The surface our binder covers is made of two helical stretches and the loops beside them: a hydrophobic patch bordered by polar and charged side chains. It belongs to an Actinomycetes protein, the tetracyclin repressor-like C-terminal group 31 domain-containing protein.

Here is the target: MLDAVVERFSERERRNWEEIAVRSAPRTADELALAMTLFAHEATTTHRTLTLARYAILVESGTQPALRARLLATGAQVNEWFHVWLRLAGSDDPERHAPILMNHWTGVVLHELAIPDPAFDPSEQLKALVAAIVGERVGT

And here is our starting binder, a nanobody: QVQLQESGGGLVQAGGSLRLSCAASGNPISNFAIGWYRQAPGKEREFVAAISRRGTLFYADSVKGRFTISRDNAKNTVYLQMNSLKPEDTAVYYCASLGQPYWGQGTQVTVSS

Predicted complex (target, then binder):
Amino acid sequence: MLDAVVERFSERERRNWEEIAVRSAPRTADELALAMTLFAHEATTTHRTLTLARYAILVESGTQPALRARLLATGAQVNEWFHVWLRLAGSDDPERHAPILMNHWTGVVLHELAIPDPAFDPSEQLKALVAAIVGERVGT
Amino acid sequence: QVQLQESGGGLVQAGGSLRLSCAASGNPISNFAIGWYRQAPGKEREFVAAISRRGTLFYADSVKGRFTISRDNAKNTVYLQMNSLKPEDTAVYYCASLGQPYWGQGTQVTVSS
Repeated sequence: MLDAVVERFSERERRNWEEIAVRSAPRTADELALAMTLFAHEATTTHRTLTLARYAILVESGTQPALRARLLATGAQVNEWFHVWLRLAGSDDPERHAPILMNHWTGVVLHELAIPDPAFDPSEQLKALVAAIVGERVGT
Repeated sequence: QVQLQESGGGLVQAGGSLRLSCAASGNPISNFAIGWYRQAPGKEREFVAAISRRGTLFYADSVKGRFTISRDNAKNTVYLQMNSLKPEDTAVYYCASLGQPYWGQGTQVTVSS
């Protein structure tokens, strides 16, 4: 019972995220790669401190089951949102494609946070990866 | 910190060409990823093309093969070369730095059939 109130709040937040994700969604592989590039720039500049804190907590969750449970719940919402983007950008299998893209994106961001590059621009590698995974003509 | 000004719009017949310019002042344009967007009456602004800081190019599917984005650092300007124009390309075109877009007046492109 904790949490008929908390559960209703969480459901409202999830619905709001879905509406935003659809309205702002990239429509092509290039648009998705550009969006992922922009999010990487935001995460490593404007939101650097928050991103550092999130990854520190993520690493700590490997040894703390209670912390892991909270991260999994939050990650499930982000994953659902990213699946919507993938489907609209042309993915025929968002469940398989999402972890490939998100794990790569996380690695790109983490590396930049650890070893900052004044010329940081992951756009070429993200464009190549998204194109390889999403593809424009998968047997249609 | 960078001011961008669009120019080069006009009226052109279908199949024609135009080149839009996005001139930067106050900061070198090479420090920014620059994008072109467009908005037709009654529609939401949509992405057209972008060039990253290191020169990686992005295009909307509707313009691929017809439009080319480029950058001239000596002139502090990003260009959008638009070839094979169609009536559905009619819109106000805007340039902005990516991530933190600041929208100006734009430049009107009208493609008549």

Numbering runs sequentially along each chain, without an antibody scheme. Every structure and outcome we discuss is a computed prediction, not a laboratory measurement.

Initially, the binder's CDR2 loop supplies most contacts, hydrogen bonding along the target from A119 to K127 and setting F58 against both helices. The binder's F47, in the framework, and L98, in CDR3, both touch target L34. All edits are to the binder.

## Variant 1

We begin with T56→I, Y59→W and G99→V, and this variant is predicted to associate far less readily than the starting design. Beforehand, T56 hydrogen bonds to target S123, the Y59 backbone bonds to target D30, and G99 grazes target L38 and E42. Afterward, the binder cannot be placed reliably. Losing threonine's hydroxyl may matter, but three simultaneous edits leave the cause open.

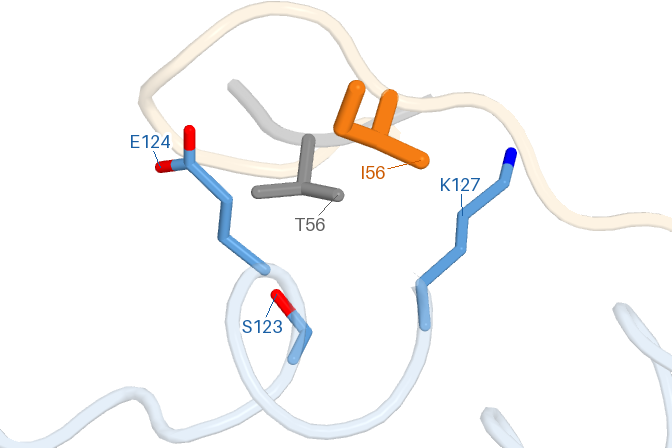
T56→I near target S123, E124 and K127, with the old side chain gray, the new one orange and target residues blue. In every panel, a dashed line is a polar contact in that particular model; the text goes by what most predictions agree on, which may be fewer bonds.

## Variant 2

Within CDR3, G99→N and P101→G increase predicted affinity. Where glycine only skims the surface, asparagine rests against target H41. Position 101 has no lasting contact either way, and binder T56 stops touching target E124. The added contact or a more flexible loop could explain the gain. Both edits go forward in the current lead.

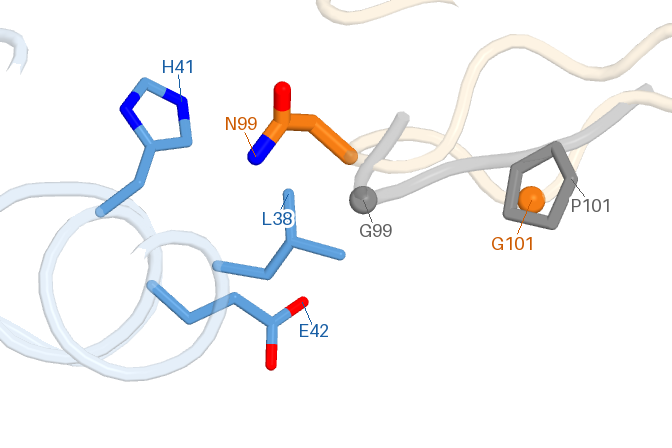
G99→N and P101→G, with target L38, H41 and E42.

## Variant 3

For S52→M with R54→H, predicted affinity is severely compromised. In the current lead, S52 hydrogen bonds to target D121 and S123, while R54 holds target A119 and D121. The variant has no dependable bound structure. Methionine is bulkier and lacks a hydroxyl, which may suit this polar spot poorly, though histidine could share the blame.

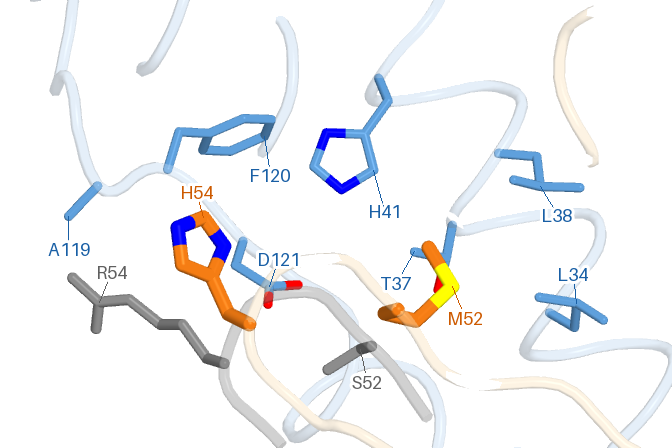
S52→M and R54→H, with target residues including L34, A119 and D121.

## Variant 4

Now set Y59→D against the current lead: the predicted advantage goes to the lead. The backbone hydrogen bond to target D30 survives, but two negative side chains now sit close together, so repulsion is a likely cause. Elsewhere, binder N99 gains a hydrogen bond to target H41, while binder R54 loses its bond to target A119 and binder D61 leaves target T28.

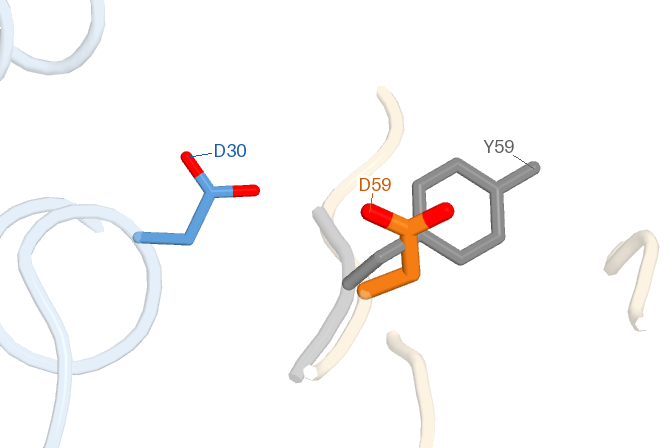
Y59→D beside target D30.

## Variant 5

With F58→V, the binder is expected to associate far less readily. The phenylalanine ring lies across target D30, A33, L34, S123 and K127, bridging the helices. With valine, no convincing complex emerges; it is probably too small to span that space.

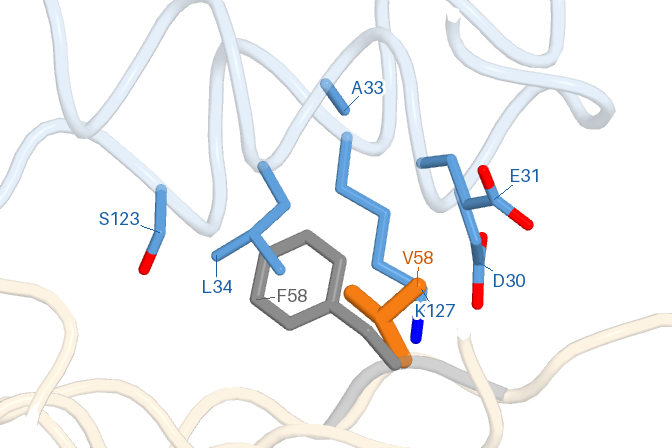
F58→V laid onto the earlier pose, among target residues including A33, L34 and K127.

## Variant 6

At the same position, F58→I sharply decreases predicted affinity, leaving the binder's placement uncertain. Isoleucine is larger than valine and thoroughly hydrophobic, so the space beside target A33 and L34 seems to need a particular shape too, perhaps a flat ring.

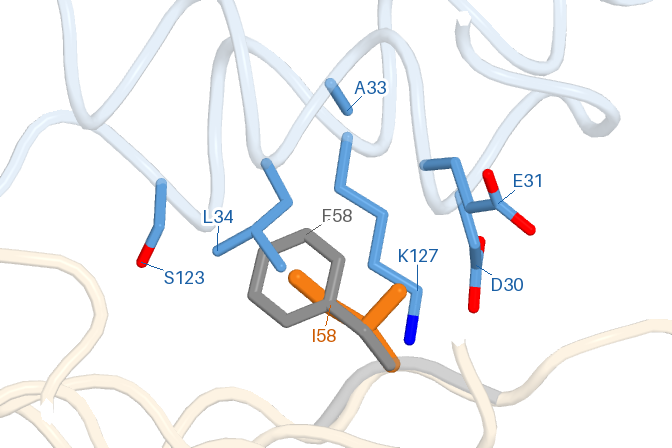
F58→I overlaid on the earlier pose, near target A33, L34 and S123.

## Variant 7

Pair L57→I with N99→A, and modelled affinity is badly compromised. Yet position 57 keeps its backbone bond to target K127, and alanine still touches target H41. The contacts don't explain this loss.

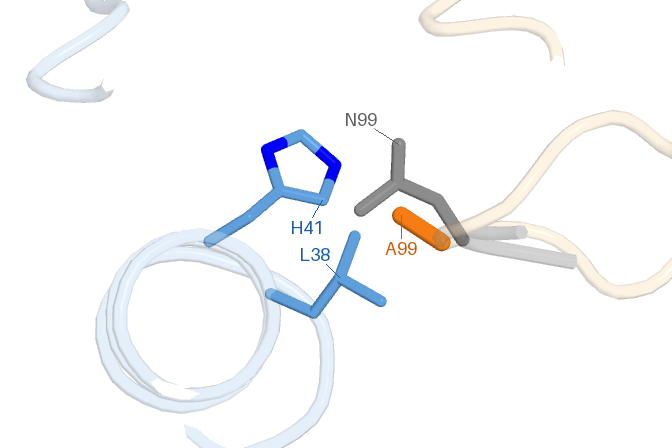
N99→A beside target L38 and H41.

## Variant 8

Next, T56→S, Y59→K and N99→V face the current lead, which has a large predicted advantage. The old residues contact target S123, D30 and H41, respectively; the new ones cannot be located with confidence. Serine keeps a hydroxyl and lysine might complement target D30, so plausible chemistry is no guarantee for a combination.

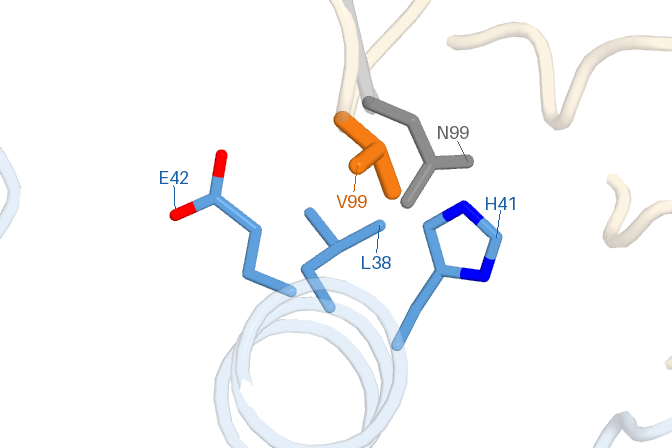
N99→V laid onto the earlier pose, with target L38, H41 and E42.

## Variant 9

The L57→T variant is predicted to associate more readily, and becomes the current lead. The backbone bond from position 57 to target K127 is unchanged, while binder N99 gains a hydrogen bond to the backbone of target L38. Perhaps the smaller, polar threonine helps indirectly, by changing how the loop sits.

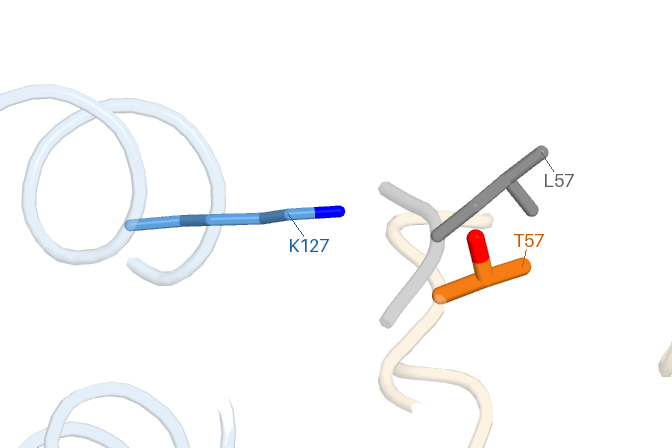
L57→T beside target K127.

## Variant 10

Back in CDR3, N99→I greatly decreases computed affinity. In the current lead, asparagine lies against target L38 and H41, hydrogen bonding to that leucine's backbone and to target E42. Isoleucine gives no trustworthy complex, plausibly because its side chain can make neither bond.

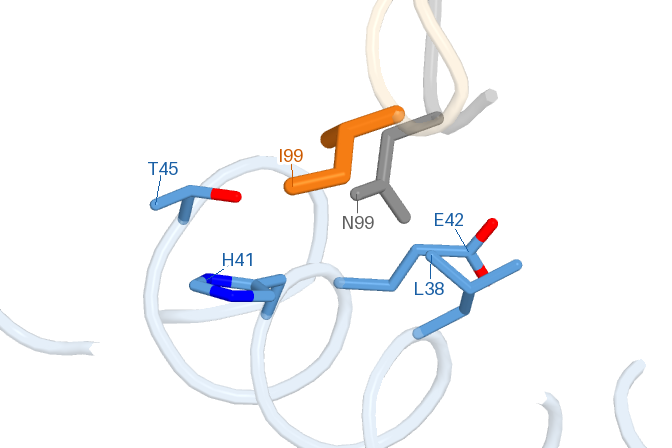
N99→I with target L38, H41, E42 and T45.

## Variant 11

For R54→F, F58→Y and Y59→N together, expected affinity is heavily compromised. The old residues touch the target's loop at A119 and D121 as well as both helices, and their replacements yield no clear binding arrangement. Tyrosine's extra hydroxyl may be hard to accommodate between the helices, but we cannot separate it from the other edits.

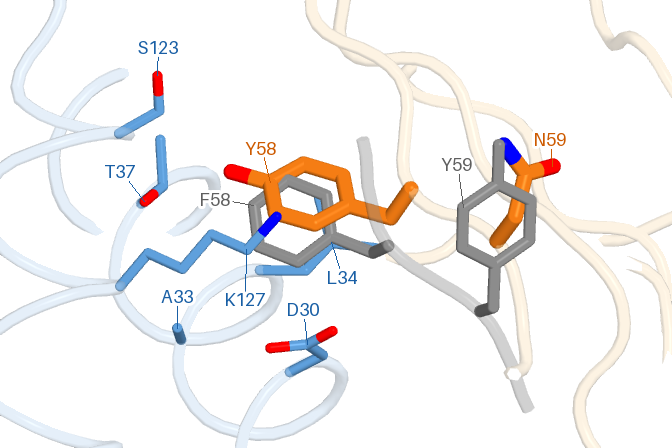
F58→Y and Y59→N, with target residues including D30, A33 and K127.

## Variant 12

Compare T56→L with the current lead, and the prediction strongly favors the lead. Threonine both touches and hydrogen bonds to target S123; with leucine, the binder finds no reliable seat. This edit comes alone, suggesting that the lost hydroxyl, the added bulk or both are costly.

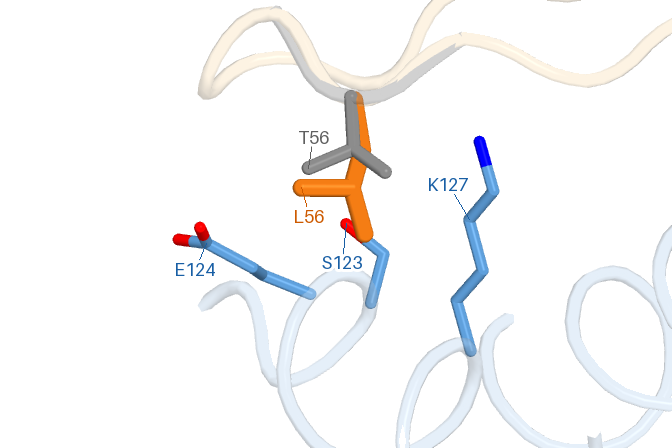
T56→L overlaid on the earlier pose, with target S123, E124 and K127.

## Variant 13

With A33→I and I34→V in CDR1, plus Y59→F, the binder is predicted to associate more readily. Binder I33 reaches target L38, where alanine makes no steady contact. Binder position 34 stays off the interface, and F59 retains the backbone bond to target D30. Meanwhile, binder K64 loses a salt bridge to target D30, and binder N99 its bond to target L38. The new hydrophobic contact may help, though no edit is isolated. All three enter the current lead.

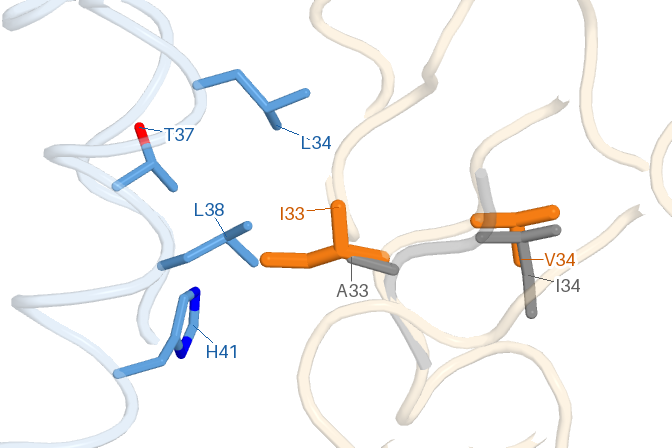
Binder edits A33→I and I34→V, with target L34, T37, L38 and H41.

## Variant 14

Within CDR2, G55→E leaves predicted affinity essentially unaltered. Glycine and glutamate alike only brush target D121, so the new charge probably stays clear of that acidic side chain. We keep the current lead, with its glycine.

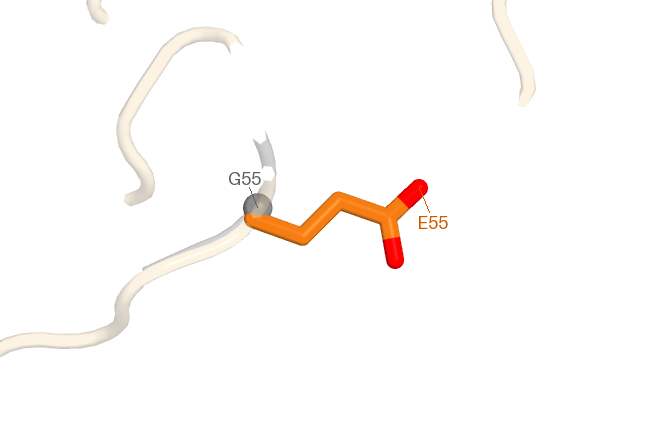
G55→E, with no target residue close enough to draw.

## Variant 15

Combine I33→D with F58→I, and computed affinity is severely compromised. Binder I33 had covered target L38, and F58 had spanned the helices; now the complex is uncertain. Charge beside a leucine is probably unfavorable, but F58→I has already caused a large loss alone.

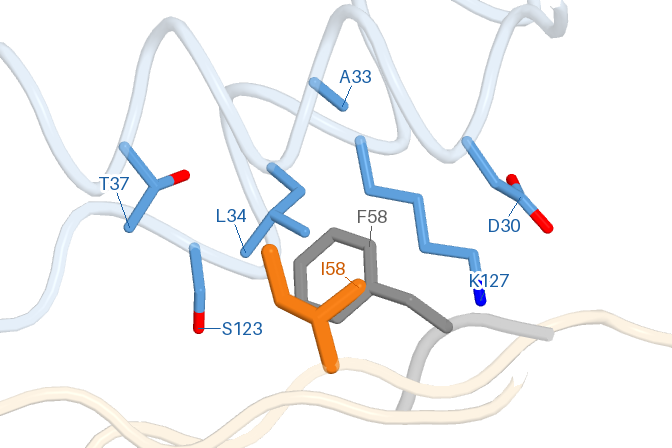
F58→I among target residues including A33, L34 and T37.

## Variant 16

Between the current lead and S52→N with R54→E, the lead has a wide predicted advantage. Both original residues hydrogen bond to target D121, and the variant has no credible placement. Asparagine may crowd the serine's site, and glutamate may repel that aspartate.

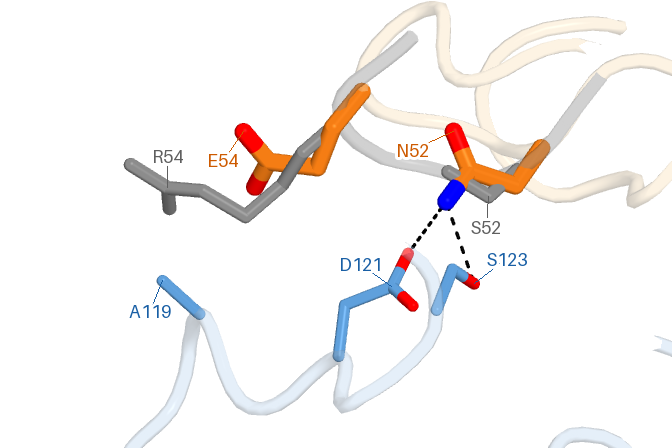
S52→N and R54→E, with target A119, D121 and S123.

## Variant 17

The F58→L variant is expected to associate far less readily. The ring's contacts with both helices give way to an unresolved interface. Leucine branches farther from the backbone than valine or isoleucine, yet also loses heavily, strengthening the inference that the ring matters.

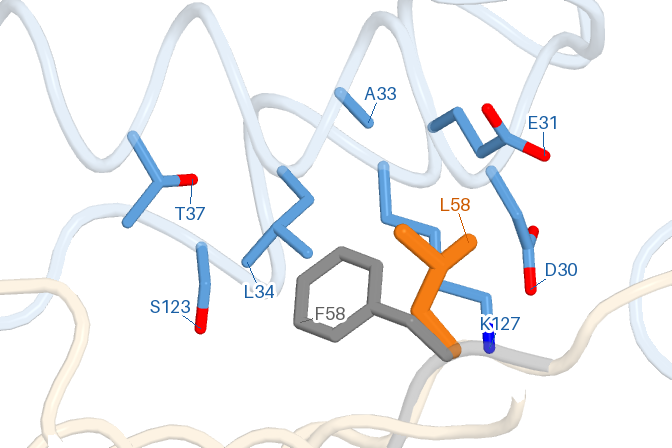
F58→L laid onto the earlier pose, near target A33, L34 and K127.

## Variant 18

Together, I33→P, F58→S and F59→V greatly decrease predicted affinity. The old residues engage target L38, both helices and target D30, respectively, and the new contacts cannot be trusted. Losing the F58 ring may be enough, although proline could also distort CDR1.

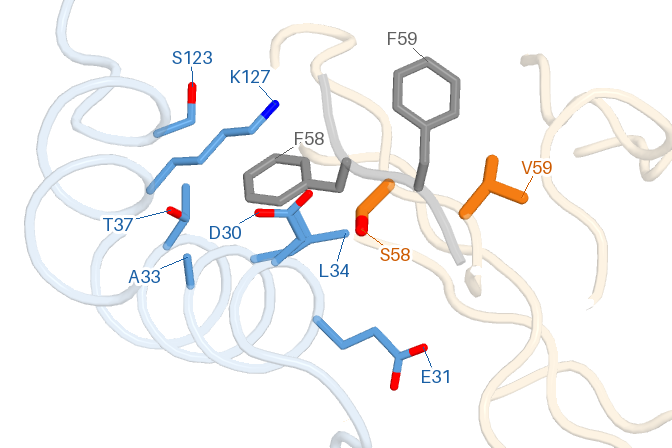
F58→S and F59→V, with target residues including D30, L34 and K127.

## What this target wants

The best design overall carries A33→I, I34→V, L57→T, Y59→F, G99→N and P101→G. Its interface is confidently modelled, and it is predicted to bind far better than the start.

Here is its sequence: QVQLQESGGGLVQAGGSLRLSCAASGNPISNFIVGWYRQAPGKEREFVAAISRRGTTFFADSVKGRFTISRDNAKNTVYLQMNSLKPEDTAVYYCASLNQGYWGQGTQVTVSS

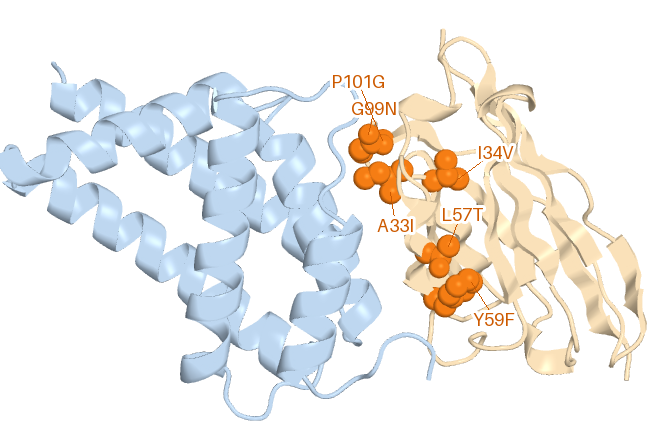
The whole final complex, with the target pale blue, the binder pale orange and side chains that differ from the start as orange spheres.

The predictions favor a hydrophobic center: binder F58 between the helices, with binder I33, F47, A50 and L98 covering target L34 and L38. Beside it, they favor the small hydroxyl side chains of binder S52 and T56 facing target D121 and S123, while binder R53 and R54 hold the target's loop.

Binder positions 57 and 59 bond through their backbones, yet their side chains matter: threonine is favored at 57, and tyrosine or phenylalanine is accommodated at 59. Asparagine is preferred at binder position 99, although its contacts do not persist in the final model.

As for what to avoid in the binder, the predictions argue against aliphatic replacements for F58, bulky hydrophobic residues at 56 or 99, and negative charge at 59, next to target D30.